Designing a minibinder against a death-on-curing family toxin

The target was a bacterial death-on-curing family toxin from a type II toxin-antitoxin system.

Target sequence: MTEQKEPAWIKKKLAVAIHHELLERHGGARGLRDEKLLESALARPQNLYAYAKPDLCDMAGAYAAGIIRNHPFADGNKRTGFVVAAVFLDSNGVELTATEEEVVAMTQAFAAGDVEESGYTQWLKDKTRPLAPADTPLPKPHQGSAKKKASPRPRRKR

Starting binder sequence: MDKKDRKIIGELYLKLSEHEDLEQIKAALSVVPKDSSGGKYEEFREKIKDMTEEELEEFAKSLLE

Predicted starting complex, target first:
């Protein structure tokens, strides 16, 4: 069985450094509102790893969801939550392919409660590509077998 | 590489230089600047992926001169 090596965890100091840089670029109030809320958010992926068999995207989704929901920072929890997840993925060999517009829309939808954590995580899986060696076949992310029509229903319109 | 991006990357490295995980430093340097500009994240990531800690430090310092 080829099991995924334990991933490199995002620790509190790294998450705070990311947050500070993001807010320096985008504006808003920097700083932790509650350190324990950040610690709780950062523990979610490690707990998932300890008690389930998550892939990297499952854990990345847990990072993002934890930060976005727990609101550990004064501002920028949505942006920080996403970027922490993206840094986690990249440092563990997975690249995000989503556009900036897609990221904003999905992260806002998650924060608003229009998308559940499982949906956000599935979106990450759909928008990531392994950096694994090139013997991987062409990506399977959009198997566009769109030619398969279940039934040729003629629309009788004038 | 844009002069603004060079400064952003160099300053971010300084904030992260005490962090022990070199791959996480590289990931942050590649991902954080892309968040706002849509920059050439893949080219930059390839450039630094094989650097040692000393090489990365020298590279980052050169961005700030």
């Amino acid at each position: 069985m080829t099991e995924q090596k334990e991933p490199a965890w995002i620790k509190k100091k790294l998450a705070v450094a990311i947050h500070h840089e993001l807010l320096e670029r985008h504006g808003g109030a920097r700083g932790l509102r509650d350190e324990k809320l950040l610690e709780s958010a950062l523990a979610r992926p490690q707990n998932l790893y300890a008690y389930a068999k998550p892939d990297l995207c499952d854990m990345a989704g847990a990072y993002a969801a934890g930060i976005i929901r727990n609101h550990p920072f004064a501002d920028g929890n949505k942006r920080t939550g996403f970027v922490v997840a993206a840094v986690f993925l990249d440092s563990n060999g997975v690249e995000l392919t989503a556009t900036e517009e897609e990221v904003v829309a999905m992260t806002q939808a998650f924060a608003a409660g229009d998308v559940e954590e499982s949906g956000y995580t599935q979106w990450l899986k759909d928008k990531t590509r392994p950096l694994a060696p090139a013997d991987t076949p062409l990506p399977k992310p959009h198997q566009g077998s769109a030619k398969k029509k279940a039934s040729p229903r003629p629309r009788r319109k004038r | 590489m844009d002069k603004k991006d060079r400064k952003i990357i160099g300053e971010l490295y300084l904030k992260l230089s005490e962090h022990e995980d070199l791959e996480q430093i590289k990931a942050a340097l590649s991902v954080v600047p892309k968040d706002s500009s849509g920059g050439k994240y893949e080219e930059f990531r390839e450039k630094i992926k094989d650097m040692t800690e000393e090489e990365l430090e020298e590279f980052a310092k050169s961005l700030l001169e």

All structures and outcomes described here were predicted by a model, and none was tested experimentally.

1. The starting binder served as the first template and received Leu16Pro + Tyr41Arg. Leu16, in its first helix, had rested against target Leu14 and Ala17, while Tyr41, in a loop, had hydrogen-bonded to target Asp90 and touched Glu95. Per the model, the pair probably lowered affinity greatly. No reliable bound arrangement emerged. Proline may have disrupted the helix, but the effects of the two substitutions could not be separated.

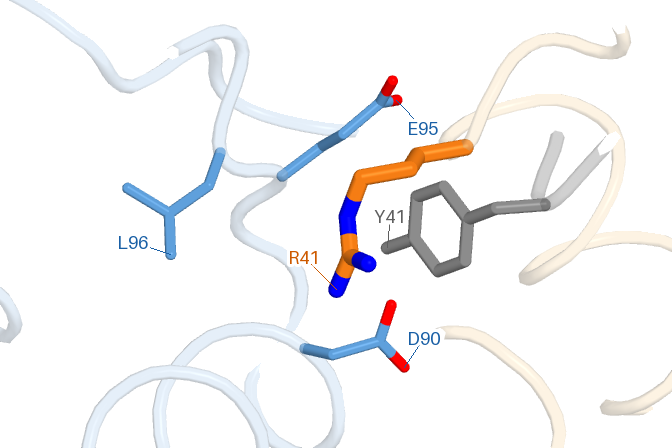
Tyr41Arg is overlaid on the template's pose near target Asp90, Glu95 and Leu96, with the old side chain gray, the new one orange and target residues blue. Here and below, any dashes link polar atoms that lie close in one sampled model; only those that persist from model to model count as bonds in the text.

2. Glu23Ser changed a residue in the binder's second helix that only grazed target Ser91. With this substitution, the predicted hold on the target loosened. Serine grazed the same residue, and binder Arg45 gained a contact with target Leu131, so the contacts did not explain the loss.

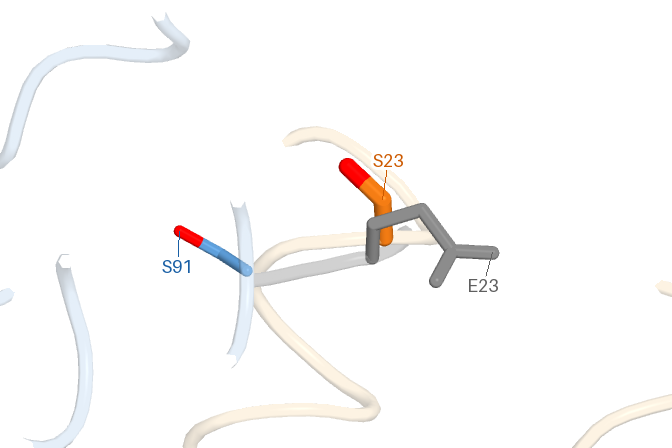
Glu23Ser is shown beside target Ser91.

3. Leu12Ala shortened a side chain in the binder's first helix that had lain against target Glu21. It amounted to a large downgrade in predicted binding, and the model could no longer place the binder with confidence. Even a charged residue such as glutamate has a hydrocarbon stem, and leucine probably covered it in a way that alanine's single methyl group could not.

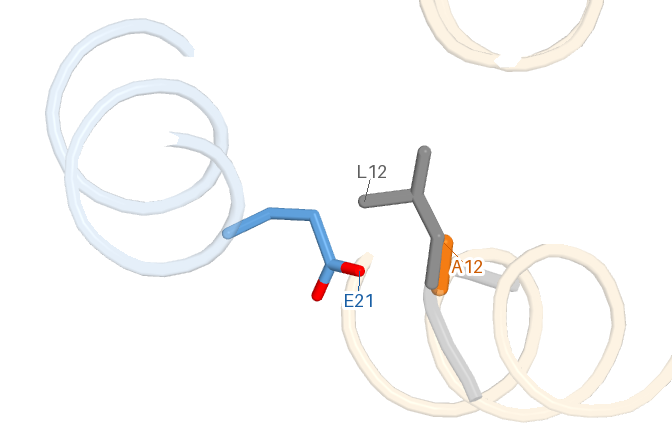
Leu12Ala is overlaid on the template's pose next to target Glu21.

4. Val31Arg + Val32Arg altered neighbors in the binder's second helix. Val31 had nestled against target Ala86, Val87 and Asp90, and Val32 against target Ile18. Compared with the template, this variant was predicted to be by far the weaker binder. It had no dependable docked position. Long, charged side chains probably suited this largely nonpolar patch poorly, although either one might have caused most of the damage.

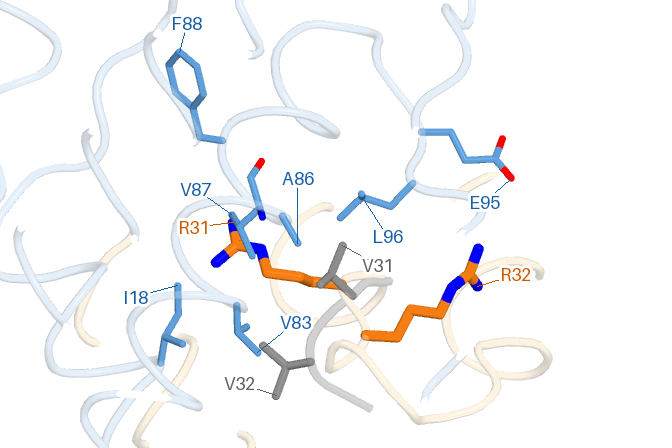
Val31Arg + Val32Arg is overlaid on the template's pose among target residues including Ile18, Val83, Ala86 and Val87.

5. Gln24Tyr replaced a glutamine in the binder's second helix that had touched target Ala8 and Leu14 and hydrogen-bonded to the backbone of target Trp9. According to the model, it probably reduced affinity sharply. The bound structure was too uncertain to read contacts from. A bulky, rigid ring presumably could neither fit the same space nor reproduce the amide's hydrogen bond.

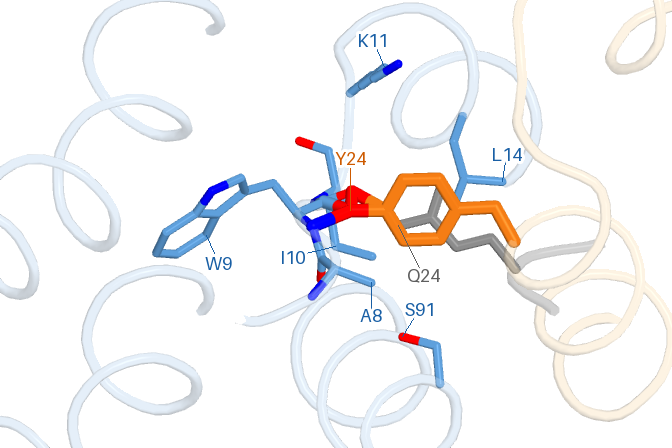
Gln24Tyr is shown with target residues including Ala8, Trp9 and Leu14.

6. His19Tyr changed a binder loop residue that had leaned on target Leu14. With it, the binder's computed hold tightened greatly, and the variant became the template. Tyrosine kept that contact, lay against target Lys11 and hydrogen-bonded to its backbone. Binder Gln24 also reached target Ile10, and binder Arg45 reached target Leu131. The larger ring and its hydroxyl probably bridged a gap that histidine could not span.

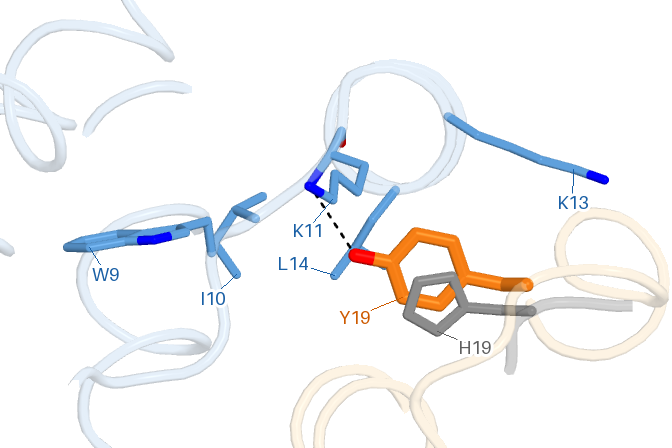
His19Tyr is shown with target residues including Lys11, Lys13 and Leu14.

7. Glu23Asn + Ser36Ile changed two positions in the binder's second helix. In the template, Glu23 only brushed target Ser91, and Ser36 had no consistent partner. The pair was a predicted upgrade to binding and was carried forward. Asn23 remained marginal, whereas Ile36 settled against target Arg25. The binder shifted, bringing its Ile8 against target Glu21 and Glu24 and restoring the starting design's salt bridge between its Asp35 and target Arg79. Covering the arginine's stem plausibly helped, but neither substitution was tried alone.

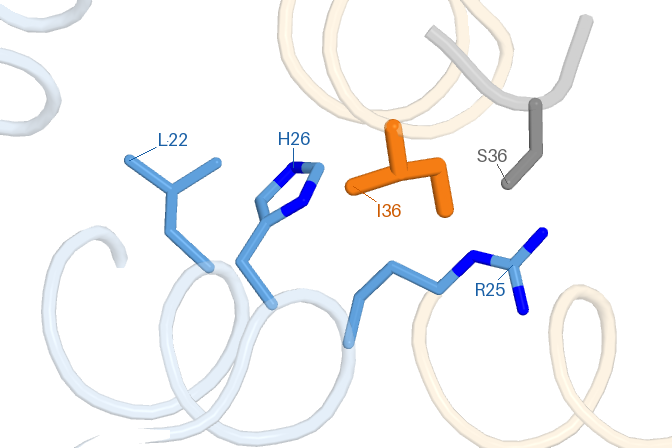
Ser36Ile is shown near target Leu22, Arg25 and His26, with the earlier binder overlaid on the new pose.

8. Leu16Val trimmed the binder side chain that touched target Leu14 and Ala17. Built from the new template, this variant was the weaker binder in the prediction and was dropped. Valine reached only Leu14. As the binder moved, its Tyr19 lost both contacts with target Lys11, although its Glu20 gained a salt bridge there. Valine's shorter reach or its poorer fit in a helix may have been responsible.

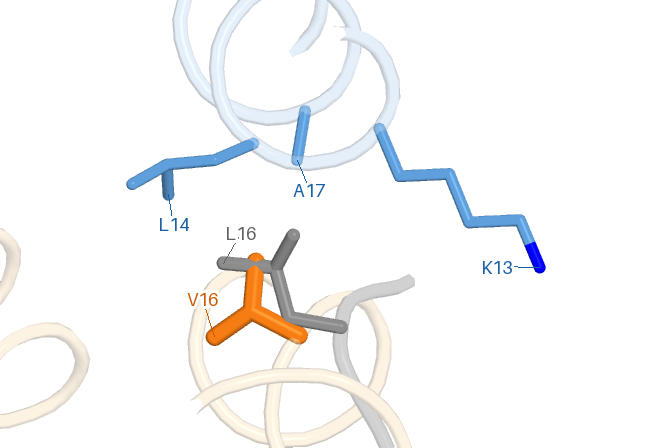
Leu16Val is shown with target Lys13, Leu14 and Ala17.

9. Ile8Asn put a polar amide in the binder's first helix, where isoleucine had spanned target Glu21, Glu24 and Arg25. Per the model, it probably lowered affinity. The binder shifted, and Asn8 retained only the Arg25 contact. These three target residues are charged, but the position appeared to benefit from nonpolar bulk against their stems.

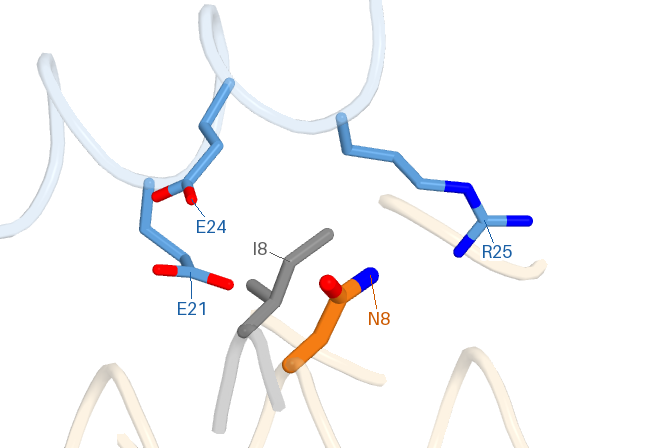
Ile8Asn is shown with target Glu21, Glu24 and Arg25.

10. Glu11Lys + Ile36Val combined a charge reversal with the removal of one carbon. Binder Glu11, in the first helix, had sat near the similarly charged target Glu21, and binder Ile36 had rested on target Arg25. With both substitutions, the modelled grip loosened. Lys11 formed a salt bridge with target Glu24, and Val36 touched target Leu22, Arg25 and His26, but the binder moved and its Ile8 left target Glu21 and Glu24. That loss may have outweighed the new contacts.

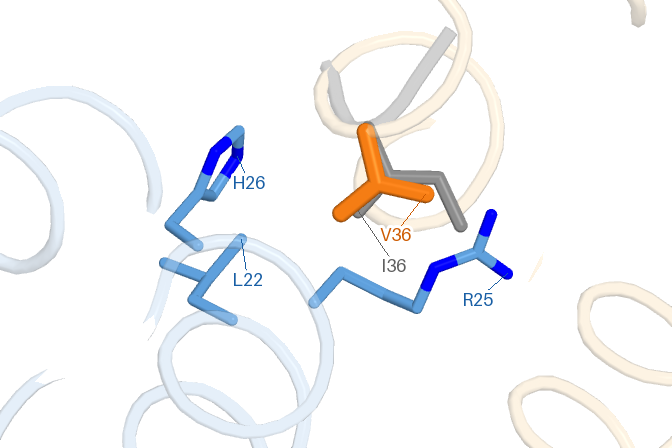
Ile36Val is shown with target Leu22, Arg25 and His26.

11. Glu11Lys + Glu20Arg paired the same reversal near target Glu21 with another at a binder loop position that had no lasting target contact. The combination was about neutral for predicted binding, and the template was kept. Lys11 only skimmed target Glu21 and Glu24, and Arg20 found no regular partner. Neither new charge seemed engaged enough to matter, although opposing effects could have cancelled.

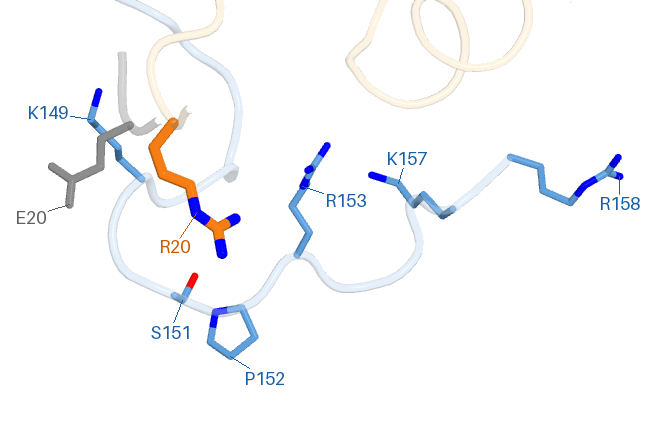
Glu20Arg is shown with target residues including Lys149, Arg153, Lys157 and Arg158.

12. Ile8Lys introduced a positive charge where the binder's isoleucine had covered target Glu21, Glu24 and Arg25. Relative to the template, the variant was computed to be a much weaker binder. Lysine touched only Arg25 and formed no salt bridge with either glutamate, and the binder shifted. As with asparagine, the likely cost was lost nonpolar packing, which nearby opposite charges did not repay.

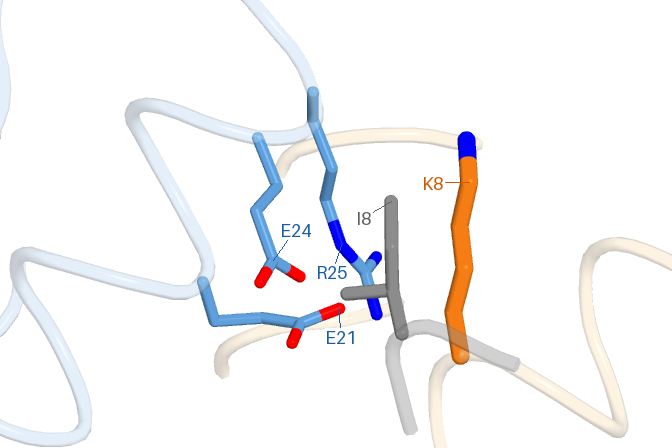
Ile8Lys is shown with target Glu21, Glu24 and Arg25.

13. Asp35Gly removed a side chain from the binder's second helix. The aspartate had touched target Leu22 and Val83, hydrogen-bonded to His26 and formed a salt bridge with Arg79, while lying near the target's negative Glu100. The model indicated that affinity probably fell. Glycine made no persistent contact, and the binder moved. Losing that network, and perhaps some helix stability, apparently outweighed any relief from repulsion.

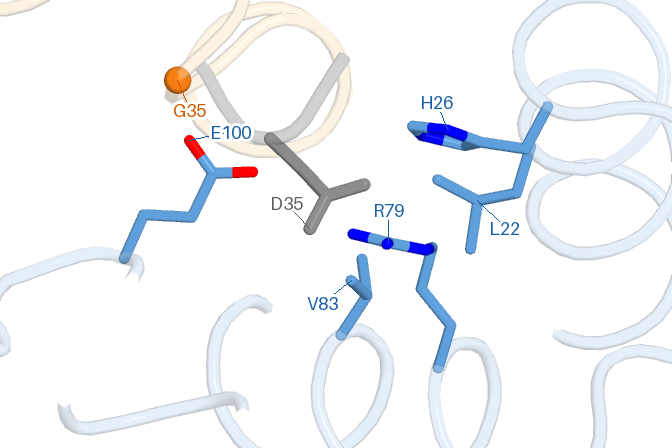
Asp35Gly is shown with target Leu22, His26, Arg79, Val83 and Glu100.

14. Tyr19His + Glu42Lys restored the binder's original loop residue and reversed a charge in its third helix. Tyr19 had contacted target Lys11, Lys13 and Leu14, with a hydrogen bond to the Lys11 backbone, and Glu42 had lain near target Glu95. With this pair, the predicted hold slackened. In the shifted complex, His19 scarcely reached Leu14, and Lys42 met another like charge, target Arg129. Round 6 suggested that losing tyrosine contributed, though the lysine's share remained unknown.

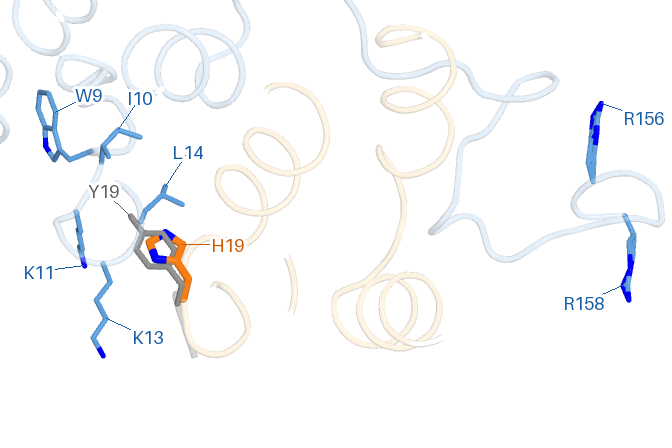
Tyr19His is shown with target residues including Lys11, Lys13 and Leu14.

15. Leu16Val + Pro33Leu revisited the binder leucine on target Leu14 and Ala17 and replaced a second-helix proline that had no stable target contact. Together they were an upgrade to modelled binding and entered the template. Val16 again touched only Leu14, and Leu33 had no steady partner. The binder shifted, its Gln24 meeting target Ala8 and its Arg45 forming a salt bridge with target Glu95, while its Tyr19 left target Lys11. Because Leu16Val alone had fared worse on the same template, Pro33Leu made the difference in this pairing. Proline lacks the backbone hydrogen used in helical hydrogen bonds, so replacing it may have steadied the helix.

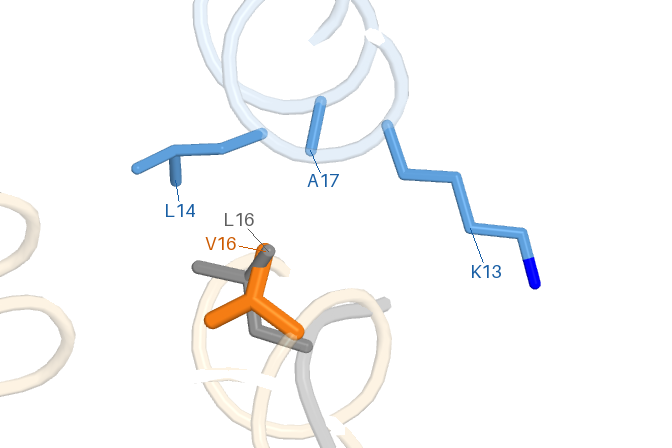
Leu16Val is shown with target Lys13, Leu14 and Ala17.

16. Ile36Asp replaced the binder isoleucine that lay against target Arg25 and hydrogen-bonded to it through its own backbone. Set against the template, this variant was expected to be the weaker binder. Aspartate kept touching Arg25 and added a salt bridge, but the binder shifted, separating its Ile8 from target Glu24, its Gln24 from target Ala8 and its Val32 from target Ile18. Charged groups must shed water to pair, so the bridge may have returned too little to offset the lost packing.

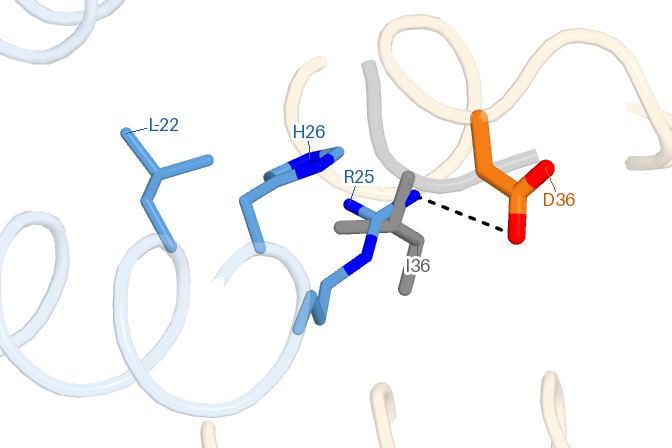
Ile36Asp is shown with target Leu22, Arg25 and His26.

The best design came from round 15 and carried Leu16Val + His19Tyr + Glu23Asn + Pro33Leu + Ser36Ile. It was predicted to bind far better than the starting design, with a confidently modelled interface.

Final binder sequence: MDKKDRKIIGELYLKVSEYEDLNQIKAALSVVLKDISGGKYEEFREKIKDMTEEELEEFAKSLLE

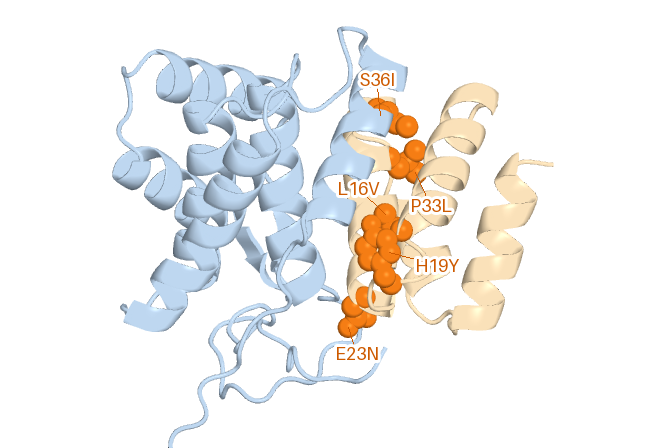
The whole final complex is shown with the target pale blue, the binder pale orange and the side chains that differ from the start as orange spheres.

The predictions favored nonpolar binder side chains against the charged stretch formed by target Glu21, Glu24 and Arg25: isoleucine at position 8, leucine at 12 and isoleucine at 36. They also favored keeping binder Val31 and Val32, changed only as a pair, on the patch around target Ile18, Ala86 and Val87. Near target Leu14, tyrosine was preferred to histidine at binder position 19, while valine at 16 was favored only together with leucine in place of Pro33.

Polar binder residues were favored where they had specific partners: Gln24 at the backbone of target Trp9, and Asp35 at target His26 and Arg79. The final model also had salt bridges from binder Lys15 to target Glu21 and from binder Arg45 to target Asp90 and Glu95, though neither position was varied. The predictions argued against shrinking binder positions 12 or 35, placing tyrosine at 24 or serine at 23, putting arginines at both 31 and 32, and combining Pro16 with Arg41. They also discouraged trading the isoleucines at 8 and 36 for charges that merely looked complementary to the target.